# Reshaping a minibinder for a Hymenobacter DinB family protein

The target is a DinB family protein from Hymenobacter.

Target sequence: MTEPKRIADQLRRAFDGDAWSGSSLQQTLAGITAAQAAAYPWPGVHTIGELVCHLAAWTATAAQRVQAREHTPMTRDDWPAFPVVADEAAWLRARQELHEAHEQLVALTEALPAAELDTVLGDVRERADGSGVTIYVLLHGIIQHYLYHAGQIALLRKFV

Starting binder sequence: SDVYEQFSPEERAEFARILAKYNARLAEAHQRGASDEEIGEIFARMEAELDEFLEAAEERRRQQ

The predicted pose of the binder on its target:
């Protein structure tokens, strides 16, 4: 198995598989209603709906950058708006967009030649040493992004 | 939310302390370039500690 295929497997495990030390993102989202997704759990934090849209935006951006082999700008907001009242269509759409972005990223990752993991995505402003991030770093960043926000959602759902 | 609004001032302070502790652990792990598995483990520990905190807070309310 090539390293890109191992990374794709790690993406799948973080998203909908058996995570070694925690719940996957999909397991954490299971059973959350549109009302819960729209509710503020306590002052000063994002809603679960906002977190799902944020995950979708960054996962889609990562897919775009892998496909282009370069640091393309985000075309979505970093924190897209999400309704603050129960909205079933918006909640379904947010989850669908995240799933679609994830599947696109997995497919692109599986198809990568191993040598392309070392391709530097060129925005030197993103690192203190003046280097860009590689595709390898980007992909592991998305895996960690999934785990980070799955942990947040697991916490927030206890309050909504 | 009703859960948070029911916290005493002491409970809110403890909740904030737990969140700050794990935010610091995550920042340190990120700085070290920690593995995906280590990041997941930090979140699992945070969830366990918050579950204990919430259970204790609920038990105190049942006794009042």
């Amino acid at each position: 198995m090539t390293e890109p295929k191992r990374i794709a497997d790690q993406l799948r495990r973080a998203f909908d598989g058996d995570a070694w030390s925690g719940s996957s993102l999909q397991q954490t989202l299971a059973g959350i209603t549109a009302a819960q997704a729209a509710a503020y759990p306590w002052p000063g934090v994002h809603t679960i709906g906002e977190l799902v849209c944020h995950l979708a935006a960054w996962t889609a951006t990562a897919a775009q950058r892998v496909q282009a082999r370069e640091h393309t700008p985000m075309t979505r907001d970093d924190w897209p708006a999400f309704p603050v009242v129960a909205d079933e269509a918006a909640w379904l759409r947010a989850r669908q967009e995240l799933h679609e972005a994830h599947e696109q990223l997995v497919a692109l990752t599986e198809a990568l030649p191993a040598a392309e993991l070392d391709t530097v995505l060129g925005d030197v402003r993103e690192r203190a040493d003046g280097s860009g991030v590689t595709i390898y770093v980007l992909l592991h960043g998305i895996i960690q992004h999934y785990l980070y926000h799955a942990g947040q959602i697991a916490l927030l759902r206890k309050f909504v | 939310s009703d859960v948070y609004e029911q916290f005493s001032p002491e409970e809110r302070a403890e909740f904030a302390r737990i969140l700050a502790k794990y935010n610091a652990r995550l920042a340190e792990a990120h700085q070290r370039g920690a593995s995906d598995e280590e990041i997941g483990e930090i979140f699992a520990r945070m969830e366990a500690e918050l579950d204990e905190f919430l259970e204790a807070a609920e038990e105190r309310r049942r006794q009042q």

All structures here are computer models, and every effect on binding is predicted from them, not measured.

## The target's loops around S21 and W42

After A44Y, in its third helix, the binder is expected to show about the same affinity as the starting design. Alanine only grazes the target's S21, whereas tyrosine rests against it. A ring beside a small polar residue probably buries too little surface to matter, and the starting sequence remains the working design.

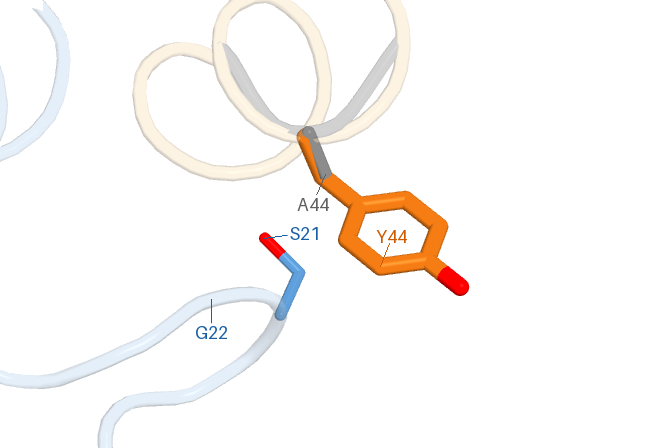
A44Y beside target S21 and G22, with the old side chain in gray, the new one in orange and target residues in blue. Throughout, dashed lines are the polar contacts of just the one model drawn; the text counts only contacts that most of the models share.

Computationally, the binder carrying F15A in its second helix binds far less favorably than the working design. Phenylalanine lies against the target's W42 and F159, and with alanine the model cannot place the binder reliably. A methyl group is presumably too small to stand in for the ring in this aromatic cluster.

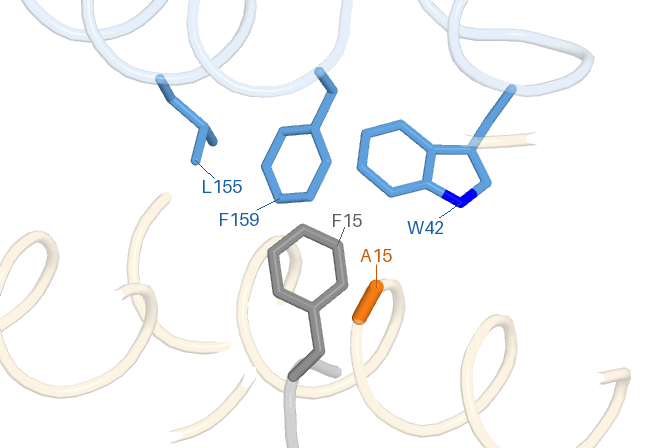
F15A with target W42, L155 and F159.

The Y4F design, altered in the first helix, should bind the target less tightly than the working design. Tyrosine contacts the target's W42, P43 and F159, while phenylalanine leaves the binding geometry uncertain. The hydroxyl seems to matter, although no hydrogen bond to the target explains why.

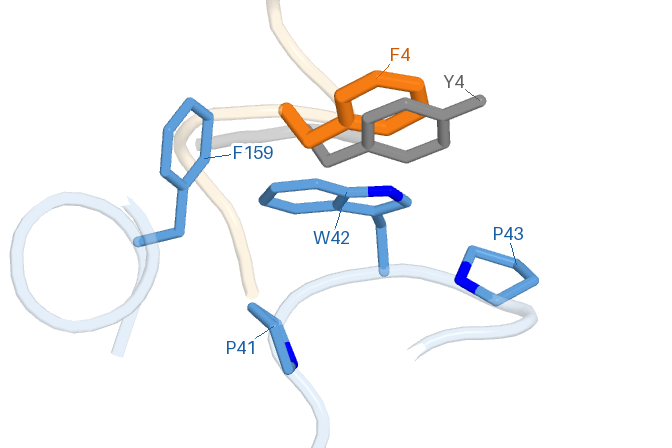
Y4F with target P41, W42, P43 and F159.

## The target's helical face from H140 to K158

At the start of the binder's third helix, D36N is predicted to increase affinity for the target. Aspartate hydrogen-bonds to target H140 and Q144 and leans on I143 and Q144, whereas asparagine sits against target L147. Elsewhere, binder L19 meets target W42, and binder M46 and E47 reach target L155. In exchange, binder Y4 leaves target F159, and target Q144 loses its contact with binder I39 and its hydrogen bond to the backbone of binder A34.

Removing the charge may let the binder settle onto more hydrophobic surface, repaying the lost hydrogen bonds. D36N joins the working design.

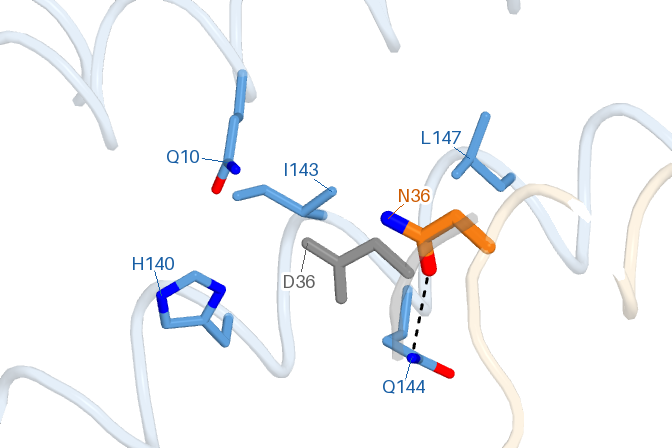
D36N with target Q10, H140, I143, Q144 and L147.

E47G, midway along the third helix, is likely a large setback. Glutamate lies along the target's L155 and K158 and forms a salt bridge with the lysine, which glycine hardly reaches. Besides giving up packing and charge pairing, glycine may loosen the helix.

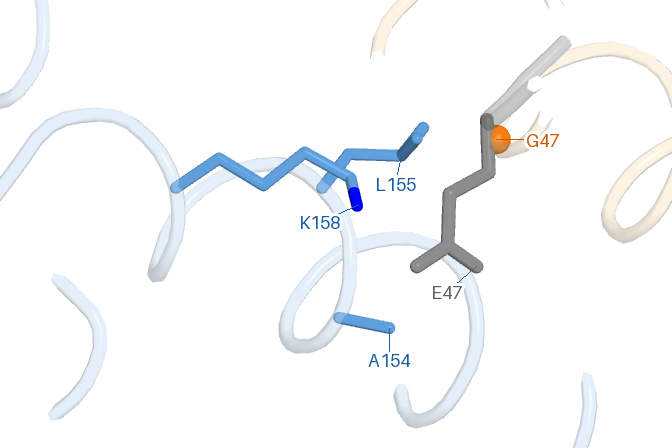
E47G with target A154, L155 and K158.

With E47M at the same position, interaction with the target is predicted to be disfavored relative to the working design. Methionine covers target A154, L155 and K158 but cannot form the salt bridge, and binder M46 slips off target L155. The loss is milder than with glycine, suggesting that both the length and the charge of glutamate contribute, so E47 stays.

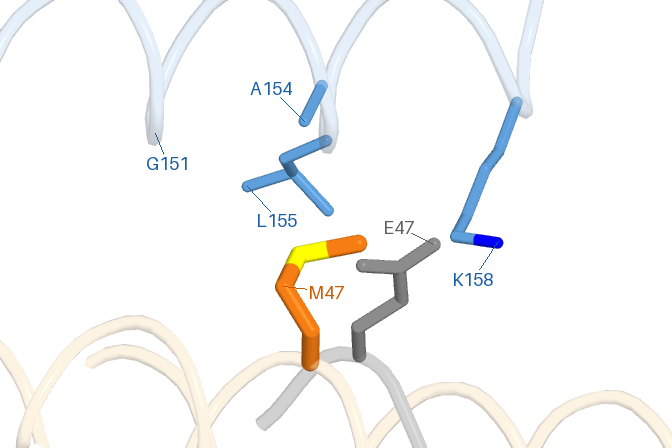
E47M with target G151, A154, L155 and K158.

## The binder's N-terminus and the target's C-terminal end

After S1I, the binder is expected to show a loss in affinity relative to the working design. The N-terminal serine nestles against target P41 and hydrogen-bonds to the backbone of target P41 and F159. Isoleucine merely brushes these residues and target Y40, probably because a branched hydrocarbon is a poor partner for exposed backbone groups.

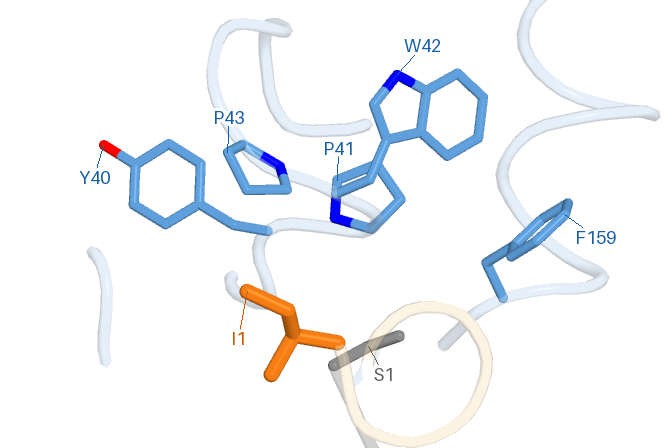
S1I with target Y40, P41, W42, P43 and F159.

In the calculations, the binder carrying D51F in its third helix compares very unfavorably with the working design. Aspartate forms a salt bridge with target K158, and with phenylalanine no dependable bound arrangement emerges. The missing negative charge is a plausible cause, though the added bulk could also interfere.

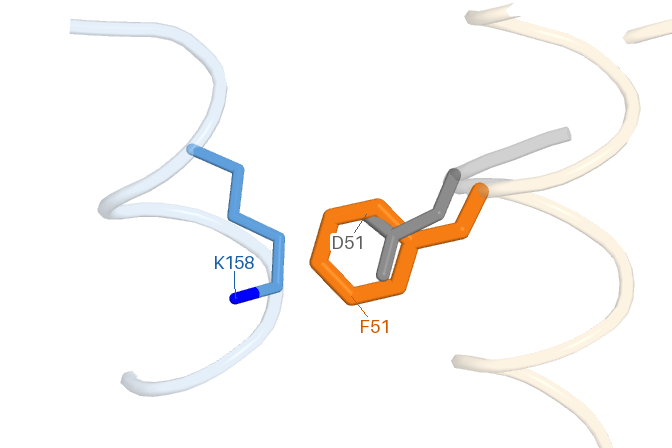
D51F with target K158.

Back at the N-terminus, the S1E design should bind far less tightly than the working design. Serine's hydrogen bonds to the target backbone disappear, and glutamate finds no lasting contact in their place. Since a hydrophobic and a charged replacement both fare worse, the site appears to suit a small hydrogen-bond donor.

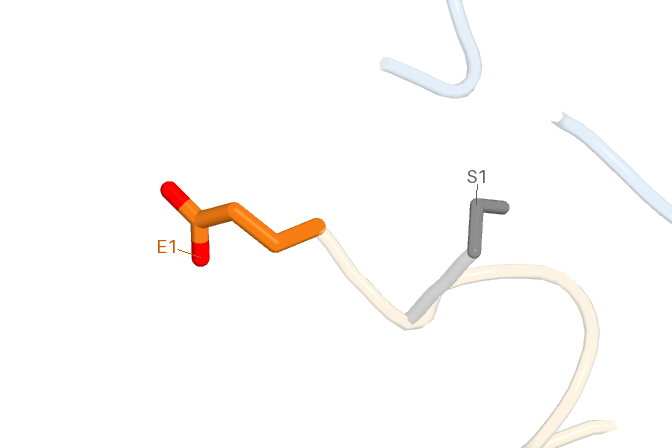
S1E, with the old binder laid onto the new pose and no target residue close enough to be drawn.

## Along the binder's second and third helices

Within the binder's second helix, H30E increases the computed affinity over that of the working design. Neither histidine nor glutamate touches the target consistently in this comparison, so the contacts do not explain the gain. An effect on the helix or on longer-range electrostatics is possible. H30E is carried forward alongside D36N.

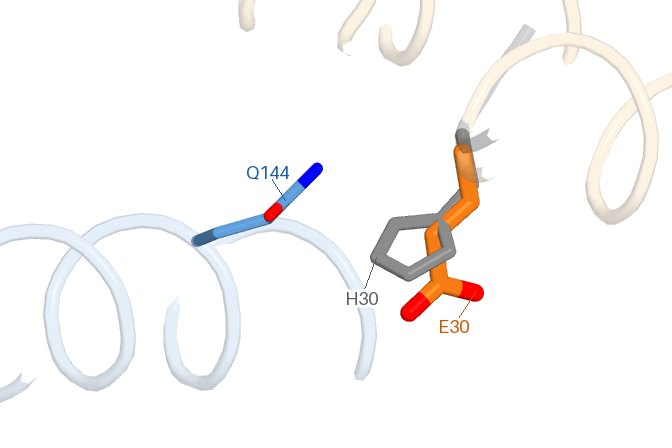
H30E with target Q144.

F43I, in the third helix, is likely a wash. Phenylalanine spans target Y148, G151, Q152 and L155, while the smaller isoleucine sits on L147 and Y148. Binder S1 and Y4 pick up contact with target F159, and binder N36 hydrogen-bonds to target Q10. However, binder L19 leaves target W42, and binder M46 and E47 leave target L155. These changes seem to cancel, and the working design keeps F43.

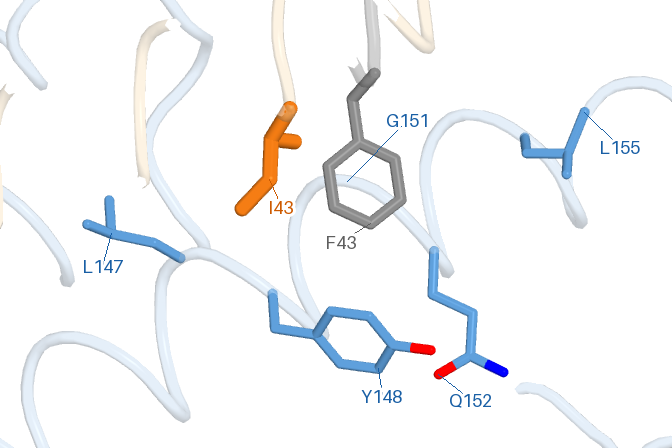
F43I with target L147, Y148, G151, Q152 and L155.

Under the D51K substitution, interaction with the target is expected to be strongly disfavored. A positive side chain replaces the aspartate that pairs with target K158, and the model no longer settles on a trustworthy complex. Repulsion may contribute, but the loss shared with D51F is the salt bridge, which points to a need for the acid.

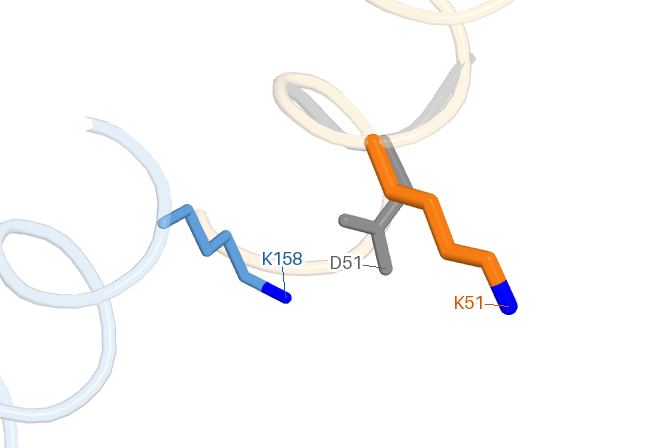
D51K with target K158, the variant laid onto the earlier design's pose.

After E37P, the binder is predicted to match the working design in affinity. Glutamate only skims target S21, and proline makes no persistent contact. Proline usually disrupts helices, but it is probably tolerated here in the first turn of the third helix, where the backbone NH needs no helical partner. The substitution is not kept.

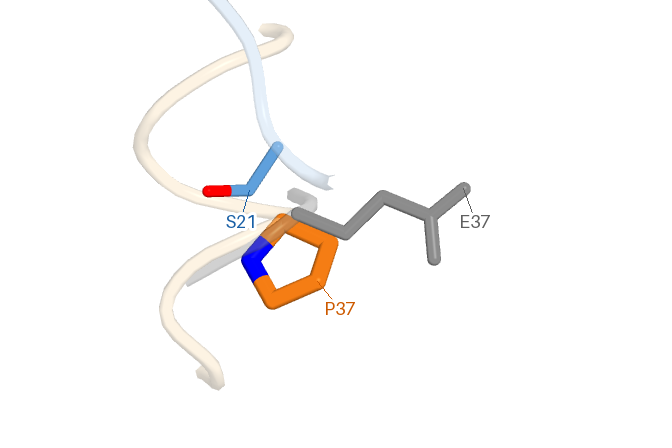
E37P with target S21.

## The patch around target L155 and F159

As modelled, the binder carrying L54W, late in the third helix, binds much less favorably than the working design. Leucine fits against target K158 and F159, whereas tryptophan scarcely meets K158. The whole binder shifts, separating its L19 from target W42 and its F43 from target G151 and Q152. The indole seems too large for this spot, which shows how a local misfit could disturb distant contacts.

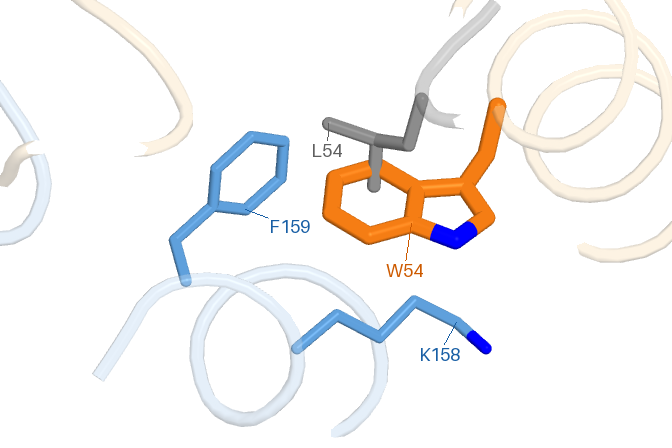
L54W with target K158 and F159.

The M46W design, altered two turns earlier in that helix, should bind far more tightly than the working design. Tryptophan rests on target L155 just as methionine does, and binder L50 now also reaches target F159. Here the broad, rigid ring may fill spare room and support the neighboring packing. M46W enters the working design.

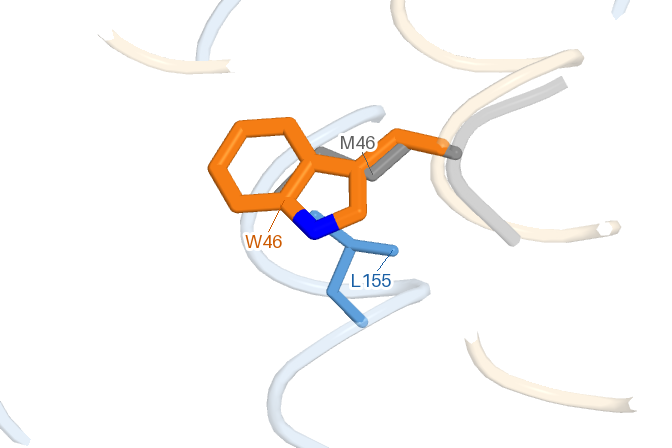
M46W with target L155.

One turn further along, L50Y sharply decreases the binder's predicted affinity. Leucine is tucked against target L155, K158 and F159, and with tyrosine the binder's placement becomes unreliable. A longer ring with a polar tip probably cannot fit the same space, so L50 stays.

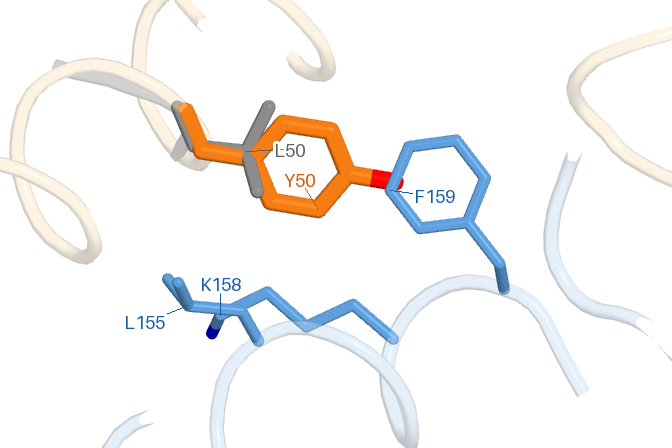
L50Y with target L155, K158 and F159, the variant laid onto the earlier design's pose.

## The interface as a whole

The best design combines H30E, D36N and M46W. It is predicted to bind far better than the starting design, and its interface is modelled with confidence.

Final binder sequence: SDVYEQFSPEERAEFARILAKYNARLAEAEQRGASNEEIGEIFARWEAELDEFLEAAEERRRQQ

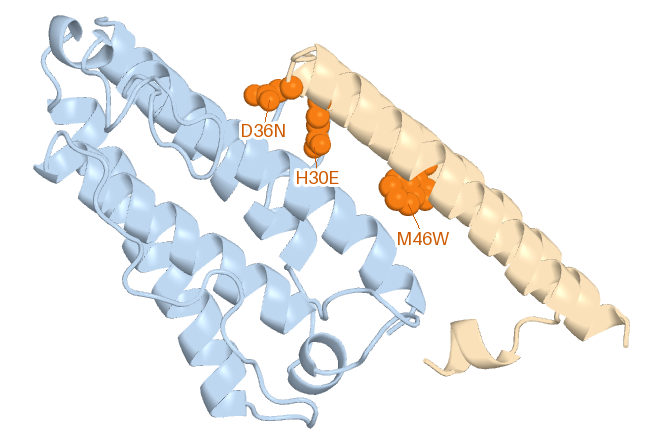
The final complex, with the target in pale blue, the binder in pale orange and the side chains that differ from the start as orange spheres.

The predictions favor a binder that covers the target's W42, L155 and F159 with hydrophobic side chains of well-matched size. On the binder, that means tyrosine at 4, phenylalanine at 15, tryptophan at 46 and leucines at 50 and 54. Position 43 accepts either phenylalanine or isoleucine, and the substitutions tried at 37 and 44, near target S21, make little difference.

Around this core, they favor acids at binder positions 47 and 51 to pair with target K158, and a small serine at 1 to hydrogen-bond with the target backbone. They also prefer neutral asparagine at 36 and glutamate at 30, the latter lying against target Y148 in the final model. The changes to avoid, by these predictions, are removing either acid beside target K158, enlarging binder S1, stripping the hydroxyl from Y4 or the ring from F15, and putting bulky aromatics in place of L50 or L54.